Designing a minibinder for an alphaproteobacterial baseplate protein

An arginine on a loop of the target, a baseplate protein from Alphaproteobacteria, stands out at this site, ringed by acidic side chains from an 88-residue helical minibinder. All structures and outcomes here come from computer prediction, and real binding may differ.

Target sequence: MTGSRKFLGSGLAFPLRVTPRGGIETASEERLVQQSIWVILSTAKGEMQRNPRFGCGIHDLVFTNNIPANRAQIAHQVRAALLEWERRIDLVDVRVEQGEAPNQLLIGIDYRLRANHAYGNLVYPFHLFDQGGSSRAA

Starting binder: SIIEEIKELAEELKEAKEKGDLEEAADIIFELFQAVIDLSDITGLFELANEAVDEIILFKGGPEENPSEKIKKILEAVEKFLEAAENQ

The predicted pose of the binder on its target:
């Protein structure tokens, strides 16, 4: 196990994609918010038995085609989940864009922290289920 | 209080771990996650809260191996966070 508490020396930049607007404690608070967003988006509704309404509805969309109408529905589910479960932000924008792989979507989330009005963003990669058949359906 | 809530959830998690009841453990871990965030907002102990949340995320997102060890690491990080909160 690495000494991961000081992982800054690894050369990986994506754990540090916080747009700093304040001091060190603001960056740590924003990191907690970003982890909370990740938990919300990565949790299917019904997954938590004690709180089955928690989570995000994008997991019900994993078998849909990668078309603009379904991307819009994914964006809607993300917005609904964050508005309900992440109260420490004002949600500025949710976008769903094509990723590098045909079944990969990049969910871009722009927000403002309510505590200090700092703006931030998060990109959540979401993968549609692809049983190797999308080209066959043509 | 939130501190007492976290202590109770930690005891419930220990019991779920001993029973091998991983679905119950996951639900308790989710409640711990929420309570840790709430206490961090009150105390400002964001770095220690991040350590506990990091272990929770590894439990949720990692492979299904060594769940007892993952739960142990969550409990250790939560205890460290609680000790700091109690000493403020």
């Amino acid at each position: 196990m690495t000494g991961s508490r000081k992982f800054l020396g690894s050369g990986l930049a994506f754990p540090l994609r916080v747009t700093p607007r304040g001091g060190i404690e603001t960056a740590s608070e924003e990191r907690l918010v970003q982890q909370s967003i990740w938990v919300i988006l990565s949790t299917a509704k019904g997954e938590m038995q004690r709180n089955p309404r928690f989570g995000c509805g994008i997991h019900d969309l994993v078998f849909t085609n990668n078309i603009p109408a379904n991307r819009a529905q994914i964006a809607h589910q993300v917005r609904a989940a964050l508005l309900e479960w992440e109260r420490r932000i004002d949600l500025v924008d949710v976008r769903v864009e094509q990723g590098e792989a045909p079944n990969q979507l990049l969910i871009g989330i722009d927000y403002r922290l309510r505590a200090n009005h700092a703006y931030g963003n998060l990109v959540y990669p979401f993968h549609l289920f692809d049983q190797g058949g999308s080209s066959r359906a043509a | 209080s939130i501190i007492e809530e976290i202590k109770e959830l930690a005891e419930e998690l220990k019991e779920a771990k001993e029973k091998g009841d991983l679905e119950e453990a996951a639900d308790i871990i989710f409640e711990l996650f929420q309570a840790v965030i709430d206490l961090s907002d009150i105390t400002g102990l964001f770095e220690l809260a991040n350590e506990a949340v990091d272990e929770i995320i590894l439990f949720k997102g990692g492979p299904e191996e060594n769940p007892s060890e993952k739960i142990k690491k969550i409990l250790e990080a939560v205890e460290k966070f609680l000790e700091a909160a109690e000493n403020q």

That arginine is the target's Arg50, which forms salt bridges with binder Glu12, Glu24 and Glu31. The binder's second and third helices also cover a helical stretch of the target that includes Leu32, Gln35 and Val39. Each candidate makes one or more swaps in the incumbent, the best binder so far, and is compared with it.

1. The first candidate combines D27L in helix 2 with E47D in helix 3. Binder Asp27 hydrogen-bonds to the backbone of target Gln49 and Arg50, while binder Glu47 grazes target Ser28. The pair is predicted to be deleterious. Asp47 gains a hydrogen bond to Ser28, but Leu27 only rests against Gln49. Losing the backbone bonds may be the cost, though neither swap is tested alone.

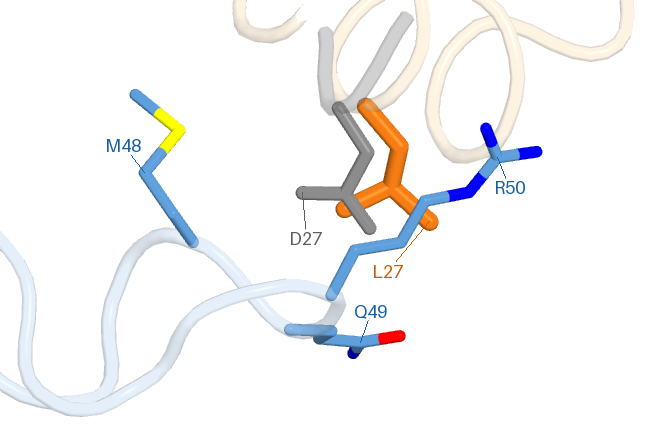
D27L beside target Met48, Gln49 and Arg50, with the old side chain gray, the new one orange and target residues blue. These views use one predicted model apiece and draw its polar contacts as dashes; a bond that most other predictions lack is treated as absent in the text.

2. I57Y replaces a helix 3 isoleucine that lies against target Gln35 and Val39. The swap is predicted to be strongly deleterious. Tyr57 instead packs against and hydrogen-bonds to target Trp38, and binder Lys60 loses its hydrogen bond to target Thr43. The ring is probably too large for the space isoleucine fills.

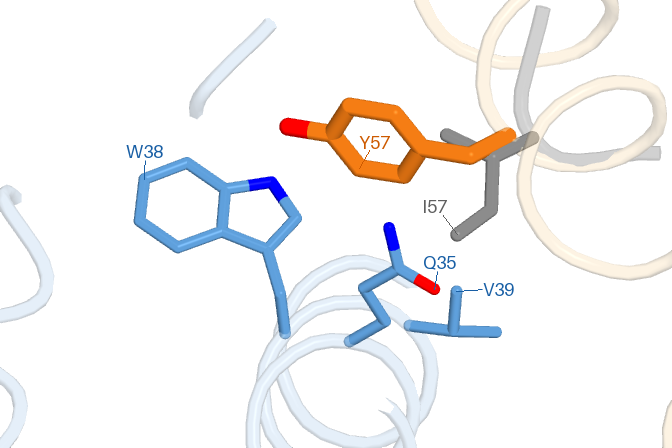
I57Y with target Gln35, Trp38 and Val39.

3. Next, I57Q accompanies E47D, changing the same isoleucine and the binder glutamate near target Ser28. This combination is predicted to be deleterious. Gln57 hydrogen-bonds to target Gln35 and Asp47 to Ser28, but position 57 no longer reaches target Val39. New polar bonds may be poor payment for a nonpolar contact, although E47D could share the blame.

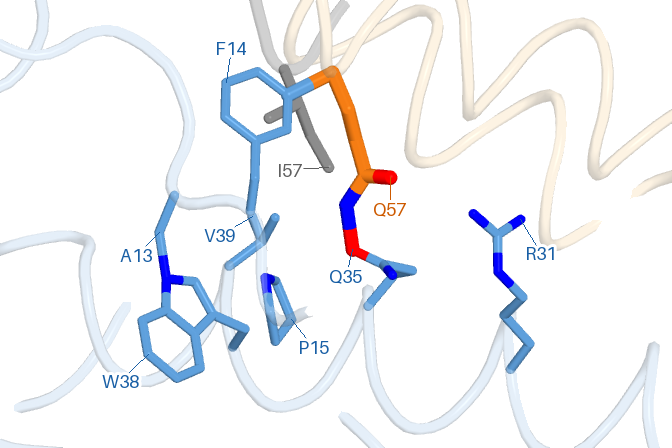
I57Q among target residues including Gln35, Trp38 and Val39.

4. V53A and K60L both alter helix 3. Binder Val53 packs against target Leu32 and Gln35; Lys60 touches target Ser42, hydrogen-bonds to Thr43 and forms a salt bridge with the target's Glu47. Together they are predicted to be beneficial, and this candidate becomes the incumbent. Ala53 makes only light contact and Leu60 nothing steady, but the binder shifts, bringing its Phe30 onto Thr43 and its Phe33 onto Gln35. Binder Asp27 loses its bond to the Arg50 backbone, and Ile57 loosens from target Val39. The shift may seat the aromatic rings better, but the credit cannot be divided between the swaps.

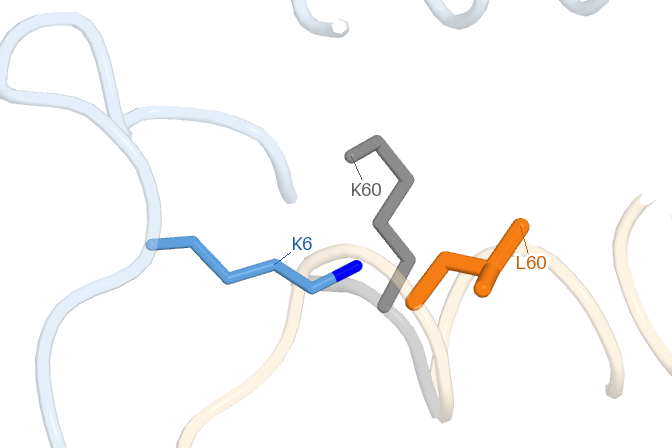
K60L near target Lys6, with the old binder laid onto the new pose.

5. In helix 2, L22Y changes a leucine with no lasting target contact, and I37E an isoleucine resting on target Arg88. The result is predicted to be deleterious. Tyr22 also stays clear of the target, while Glu37 forms a salt bridge with Arg88 and touches target Leu32. A charge beside that leucine may be costly, or the tyrosine may disturb the binder's own packing.

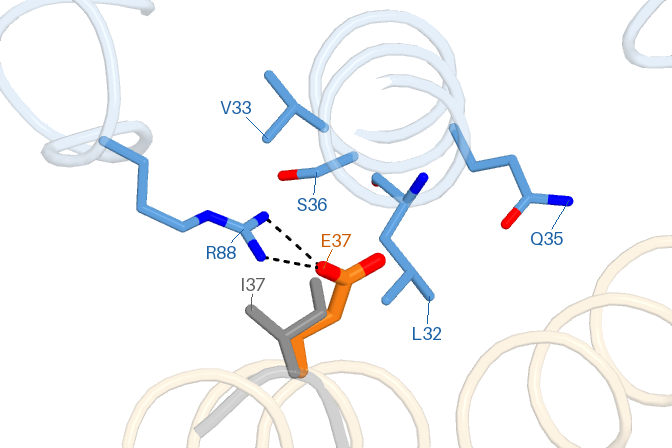
I37E with target residues including Leu32, Ser36 and Arg88.

6. L9I alters a helix 1 leucine that brushes target Arg50, and I57K the isoleucine now lightly touching target Leu12, Gln35 and Val39. These swaps are predicted to be severely deleterious, leaving no reliable placement for the binder. A charge in partly nonpolar surroundings is a plausible cause, though L9I may contribute.

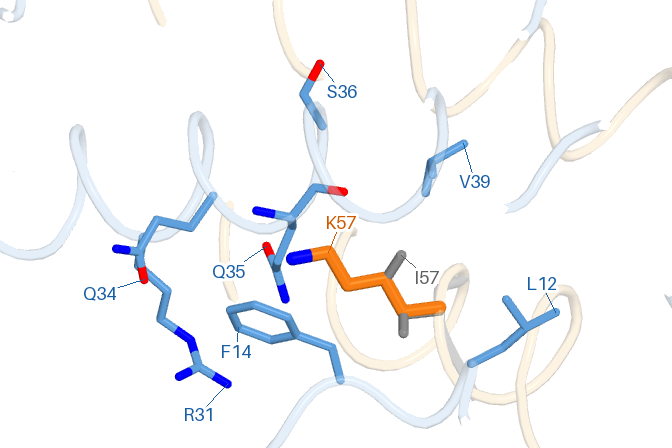
I57K laid onto the earlier design's pose, near target Leu12, Phe14, Gln35 and Val39.

7. F46Y adds a hydroxyl to the helix 3 ring that lies across target Ser28 and Glu29. Small as it is, the change is predicted to be strongly deleterious. Tyr46 keeps both contacts and also reaches target Leu32, so the contacts do not explain the loss.

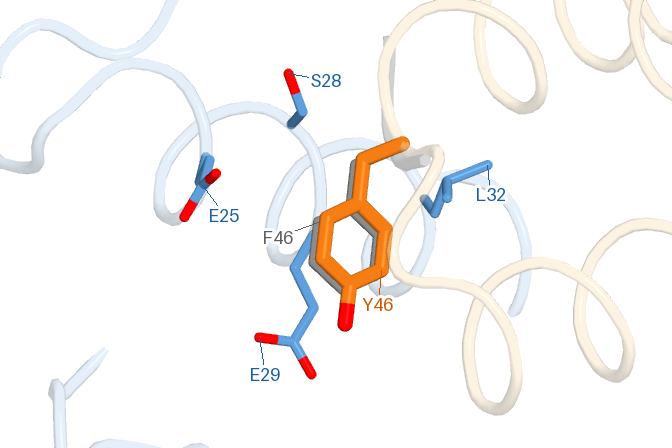
F46Y beside target Glu25, Ser28, Glu29 and Leu32.

8. I28V shortens a helix 2 residue that only skims target Arg50. The effect is predicted to be neutral, and the incumbent stays. Val28 skims the arginine in the same way, and binder Ile57 regains its packing on target Val39. The deleted carbon apparently matters little.

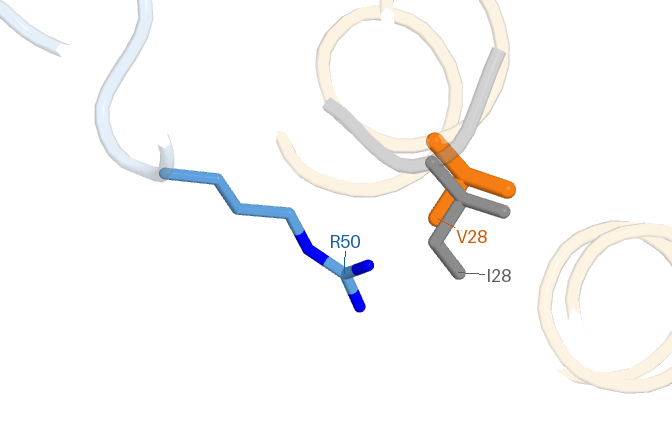
I28V next to target Arg50.

9. Binder Phe33, in helix 2, covers target Gln35, Ser36 and Val39. Exchanging it through F33H is predicted to be highly deleterious. The complex no longer has a dependable arrangement, which suggests that a smaller, more polar ring cannot stand in for phenylalanine here.

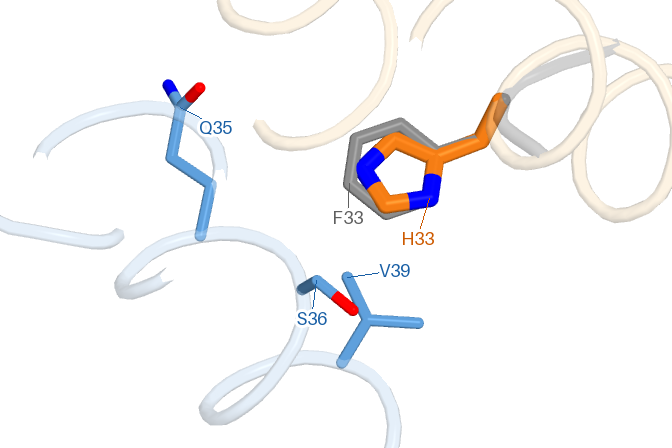
F33H laid onto the earlier design's pose, with target Gln35, Ser36 and Val39.

10. E23Q and E64N remove two binder charges: Glu23, in helix 2, has no steady partner, while Glu64, in a loop, touches target Ser4. The candidate is predicted to be deleterious. Gln23 remains unengaged, and Asn64 hydrogen-bonds to the backbone of target Leu8. Neither observation accounts for the decline.

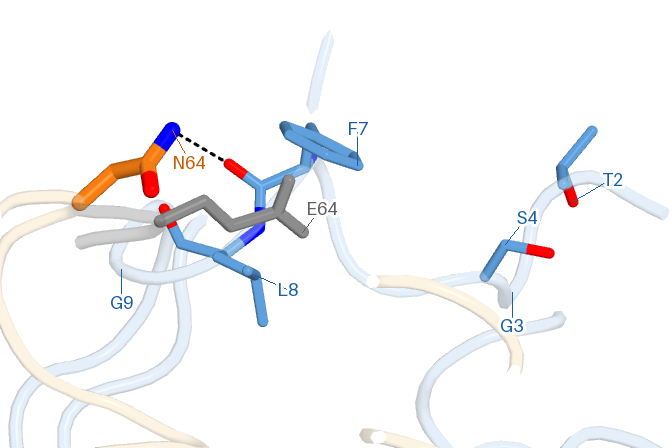
E64N near target residues including Ser4, Phe7 and Leu8.

11. E64L makes that loop residue beside target Ser4 nonpolar. This swap is predicted to be neutral and is not kept. Leu64 packs against target Leu8 and Gly9, and binder Glu23 and Asp27 form salt bridges with target Arg5. These contacts lie near the target's N-terminus, which may be too mobile to reward them.

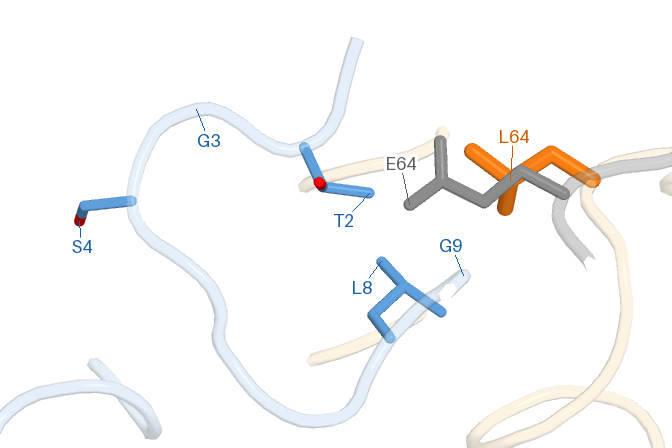
E64L with target residues including Ser4, Leu8 and Gly9.

12. With E64Y, an aromatic ring replaces the same glutamate, again starting from its contact with target Ser4. The outcome is predicted to be sharply deleterious. Tyr64 finds no stable partner on the target. Since leucine is tolerated, losing the charge seems an unlikely cause, and the size of the drop remains unexplained.

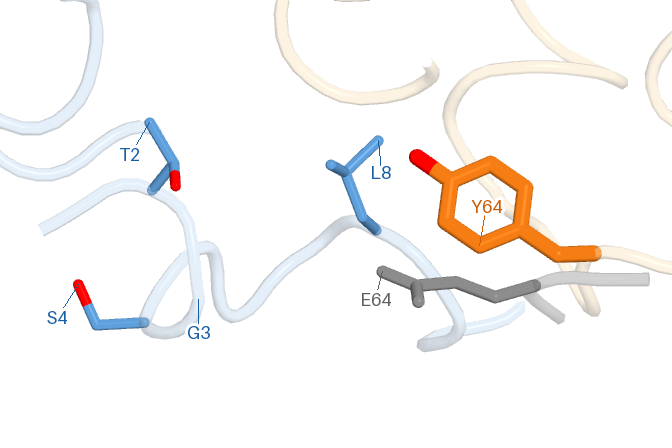
E64Y near target Thr2, Gly3, Ser4 and Leu8.

13. D41N and A49I come together. Binder Asp41, in helix 2, forms a salt bridge with target Arg88 but sits near the like charge of target Glu29; Ala49, in helix 3, packs against target Leu32. The two are predicted to be severely deleterious, and the binder's position becomes uncertain. Isoleucine may crowd Leu32, the salt bridge may be missed, or both.

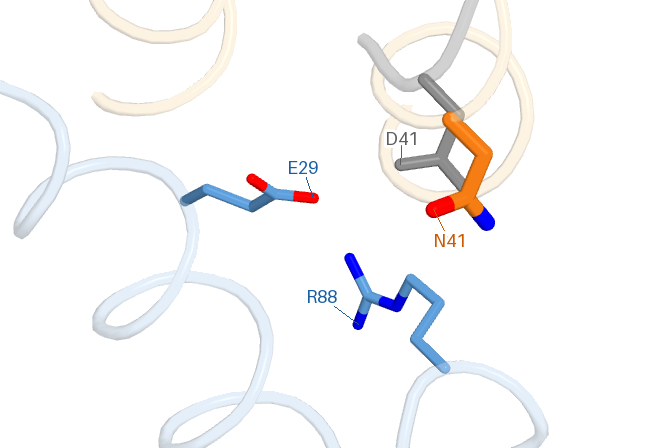
D41N laid onto the earlier design's pose, with target Glu29 and Arg88.

14. L60Q revisits helix 3, where binder Leu60 has no consistent target contact. Glutamine here is predicted to be strongly deleterious. It grazes target Phe7 and Leu8 as the binder moves, and binder Asp27 loses its packing and backbone bond with target Gln49, although Ile37 gains contact with target Ser36. Leucine may help set the binder's orientation indirectly.

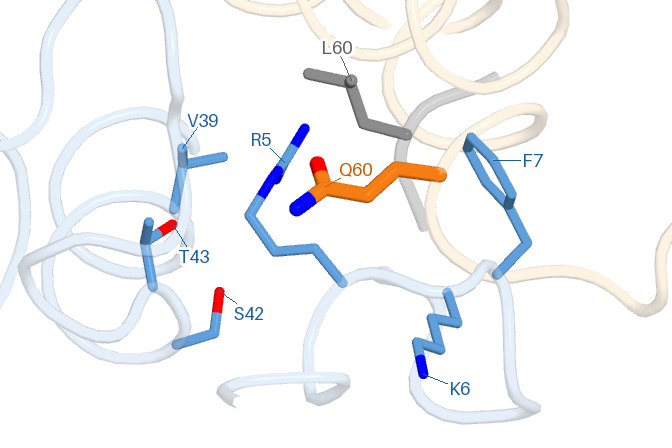
L60Q among target residues including Phe7, Val39 and Thr43.

15. N50S shortens the helix 3 asparagine that hydrogen-bonds to the backbone of target Ser28 and leans on target Leu32. The swap is predicted to be beneficial and joins V53A and K60L in the new incumbent. Ser50 hydrogen-bonds to target Arg31 and Gln35, engaging the latter through its backbone too. Binder Ile37, Ala53 and Ile57 now pack against target Leu32, Gln35 and Val39, respectively. The smaller side chain probably lets the helices settle closer.

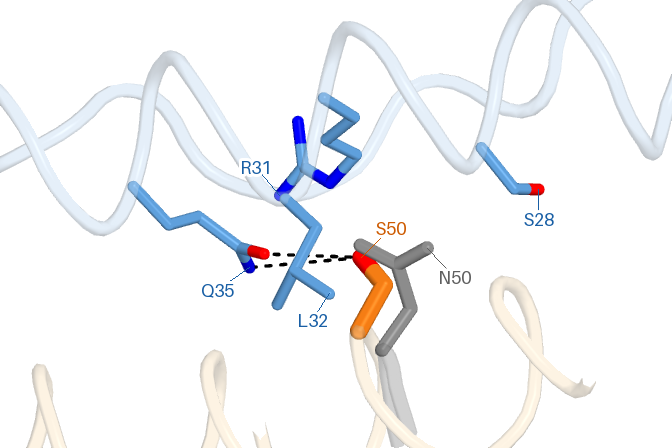
N50S with target Ser28, Arg31, Leu32 and Gln35.

16. F46Y returns in this new background, where binder Phe46 still rests on target Ser28 and Glu29. It is again predicted to be deleterious, though less so. Tyr46 touches the same residues. Perhaps its hydroxyl sheds water without finding a replacement partner.

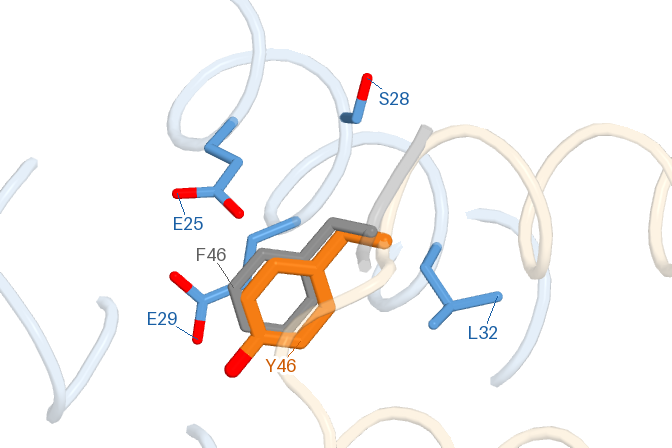
F46Y in the Ser50 binder, beside target Glu25, Ser28, Glu29 and Leu32.

17. G61E adds a side chain to helix 3 where glycine just reaches target Gly9. The addition is predicted to be neutral, so glycine remains. Glu61 packs against target Ala13 and hydrogen-bonds to Trp38 and the Phe14 backbone, while binder Phe30 loses contact with target Thr43. Gains and losses may cancel.

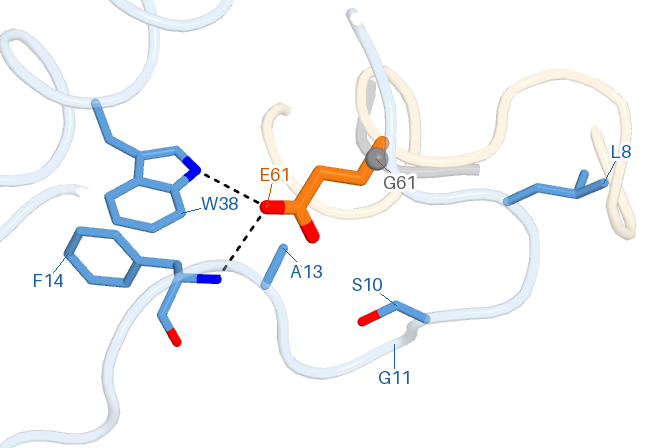
G61E near target residues including Ala13, Phe14 and Trp38.

18. F33Y puts a hydroxyl on the binder ring covering target Gln35, Ser36 and Val39. This candidate is predicted to be strongly deleterious. Tyr33 hydrogen-bonds to the Ser36 backbone and still touches Val39, but leaves Gln35. Taken with the histidine result, this suggests the site prefers a wholly nonpolar ring.

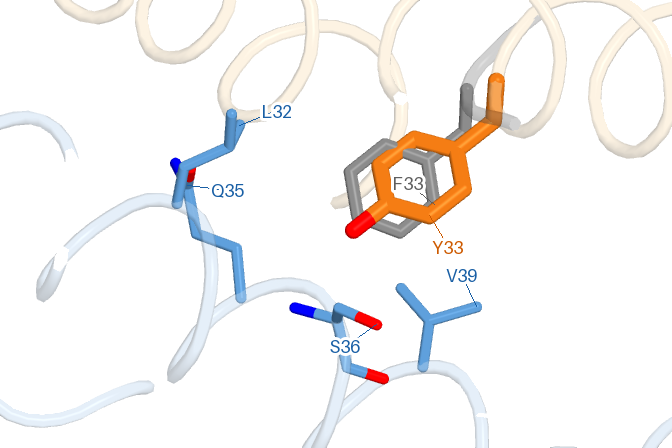
F33Y with target Leu32, Gln35, Ser36 and Val39.

19. D41N is paired with F46H. Binder Asp41 now only brushes target Arg88, while Phe46 lies on target Ser28 and Glu29. The combination is predicted to be severely deleterious, with no trustworthy binding arrangement. Another polar ring at position 46 may be at fault, but both candidates carrying D41N lose their placement, so either swap could be responsible.

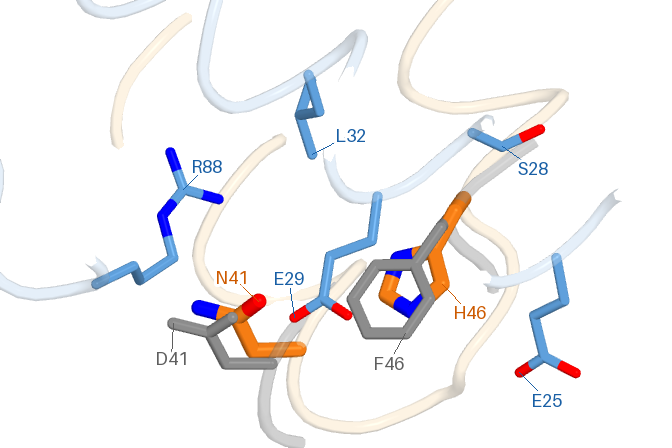
F46H and D41N with target Glu25, Ser28, Glu29, Leu32 and Arg88.

The best design overall is candidate 15, carrying N50S, V53A and K60L. It is predicted to be far better than the starting binder, with a confidently modelled interface.

Final binder: SIIEEIKELAEELKEAKEKGDLEEAADIIFELFQAVIDLSDITGLFELASEAADEIILFLGGPEENPSEKIKKILEAVEKFLEAAENQ

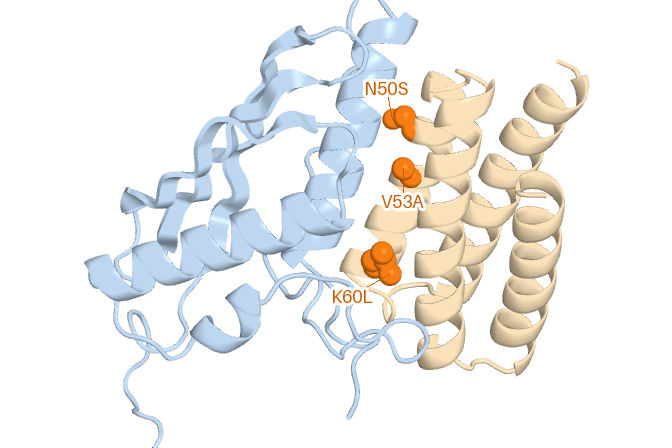
The final complex, with the target pale blue, the binder pale orange and the side chains that differ from the start as orange spheres.

Against the target's helical face, the predictions favor phenylalanine at binder position 33, over Gln35, Ser36 and Val39, and at 46, over Ser28 and Glu29. They favor a compact nonpolar residue at 57, where isoleucine meets target Phe14, Gln35 and Val39. Between these, small side chains appear to suit the close approach: serine at 50 bonds to target Arg31 and Gln35, with alanines at 49 and 53 against Leu32 and Gln35. Binder Ile37 also covers Leu32, and leucine, finally resting on target Phe7, is preferred to glutamine at 60.

Around this core, the favored design keeps binder Glu12, Glu24 and Glu31 paired with target Arg50, Asp54 with target Arg17 and Arg31, and Phe30 against target Val39, Thr43, Met48 and Phe54, although no swap tests these positions. Binder Asp27, bonded to the target's Gln49 backbone, and Asp41 seem worth keeping, on evidence from paired swaps only. The predictions argue against polar rings at binder positions 33 and 46, bulky or polar residues at 57, and tyrosine at 64. They also give little reward for an added hydrogen bond or salt bridge unless the surrounding packing is preserved.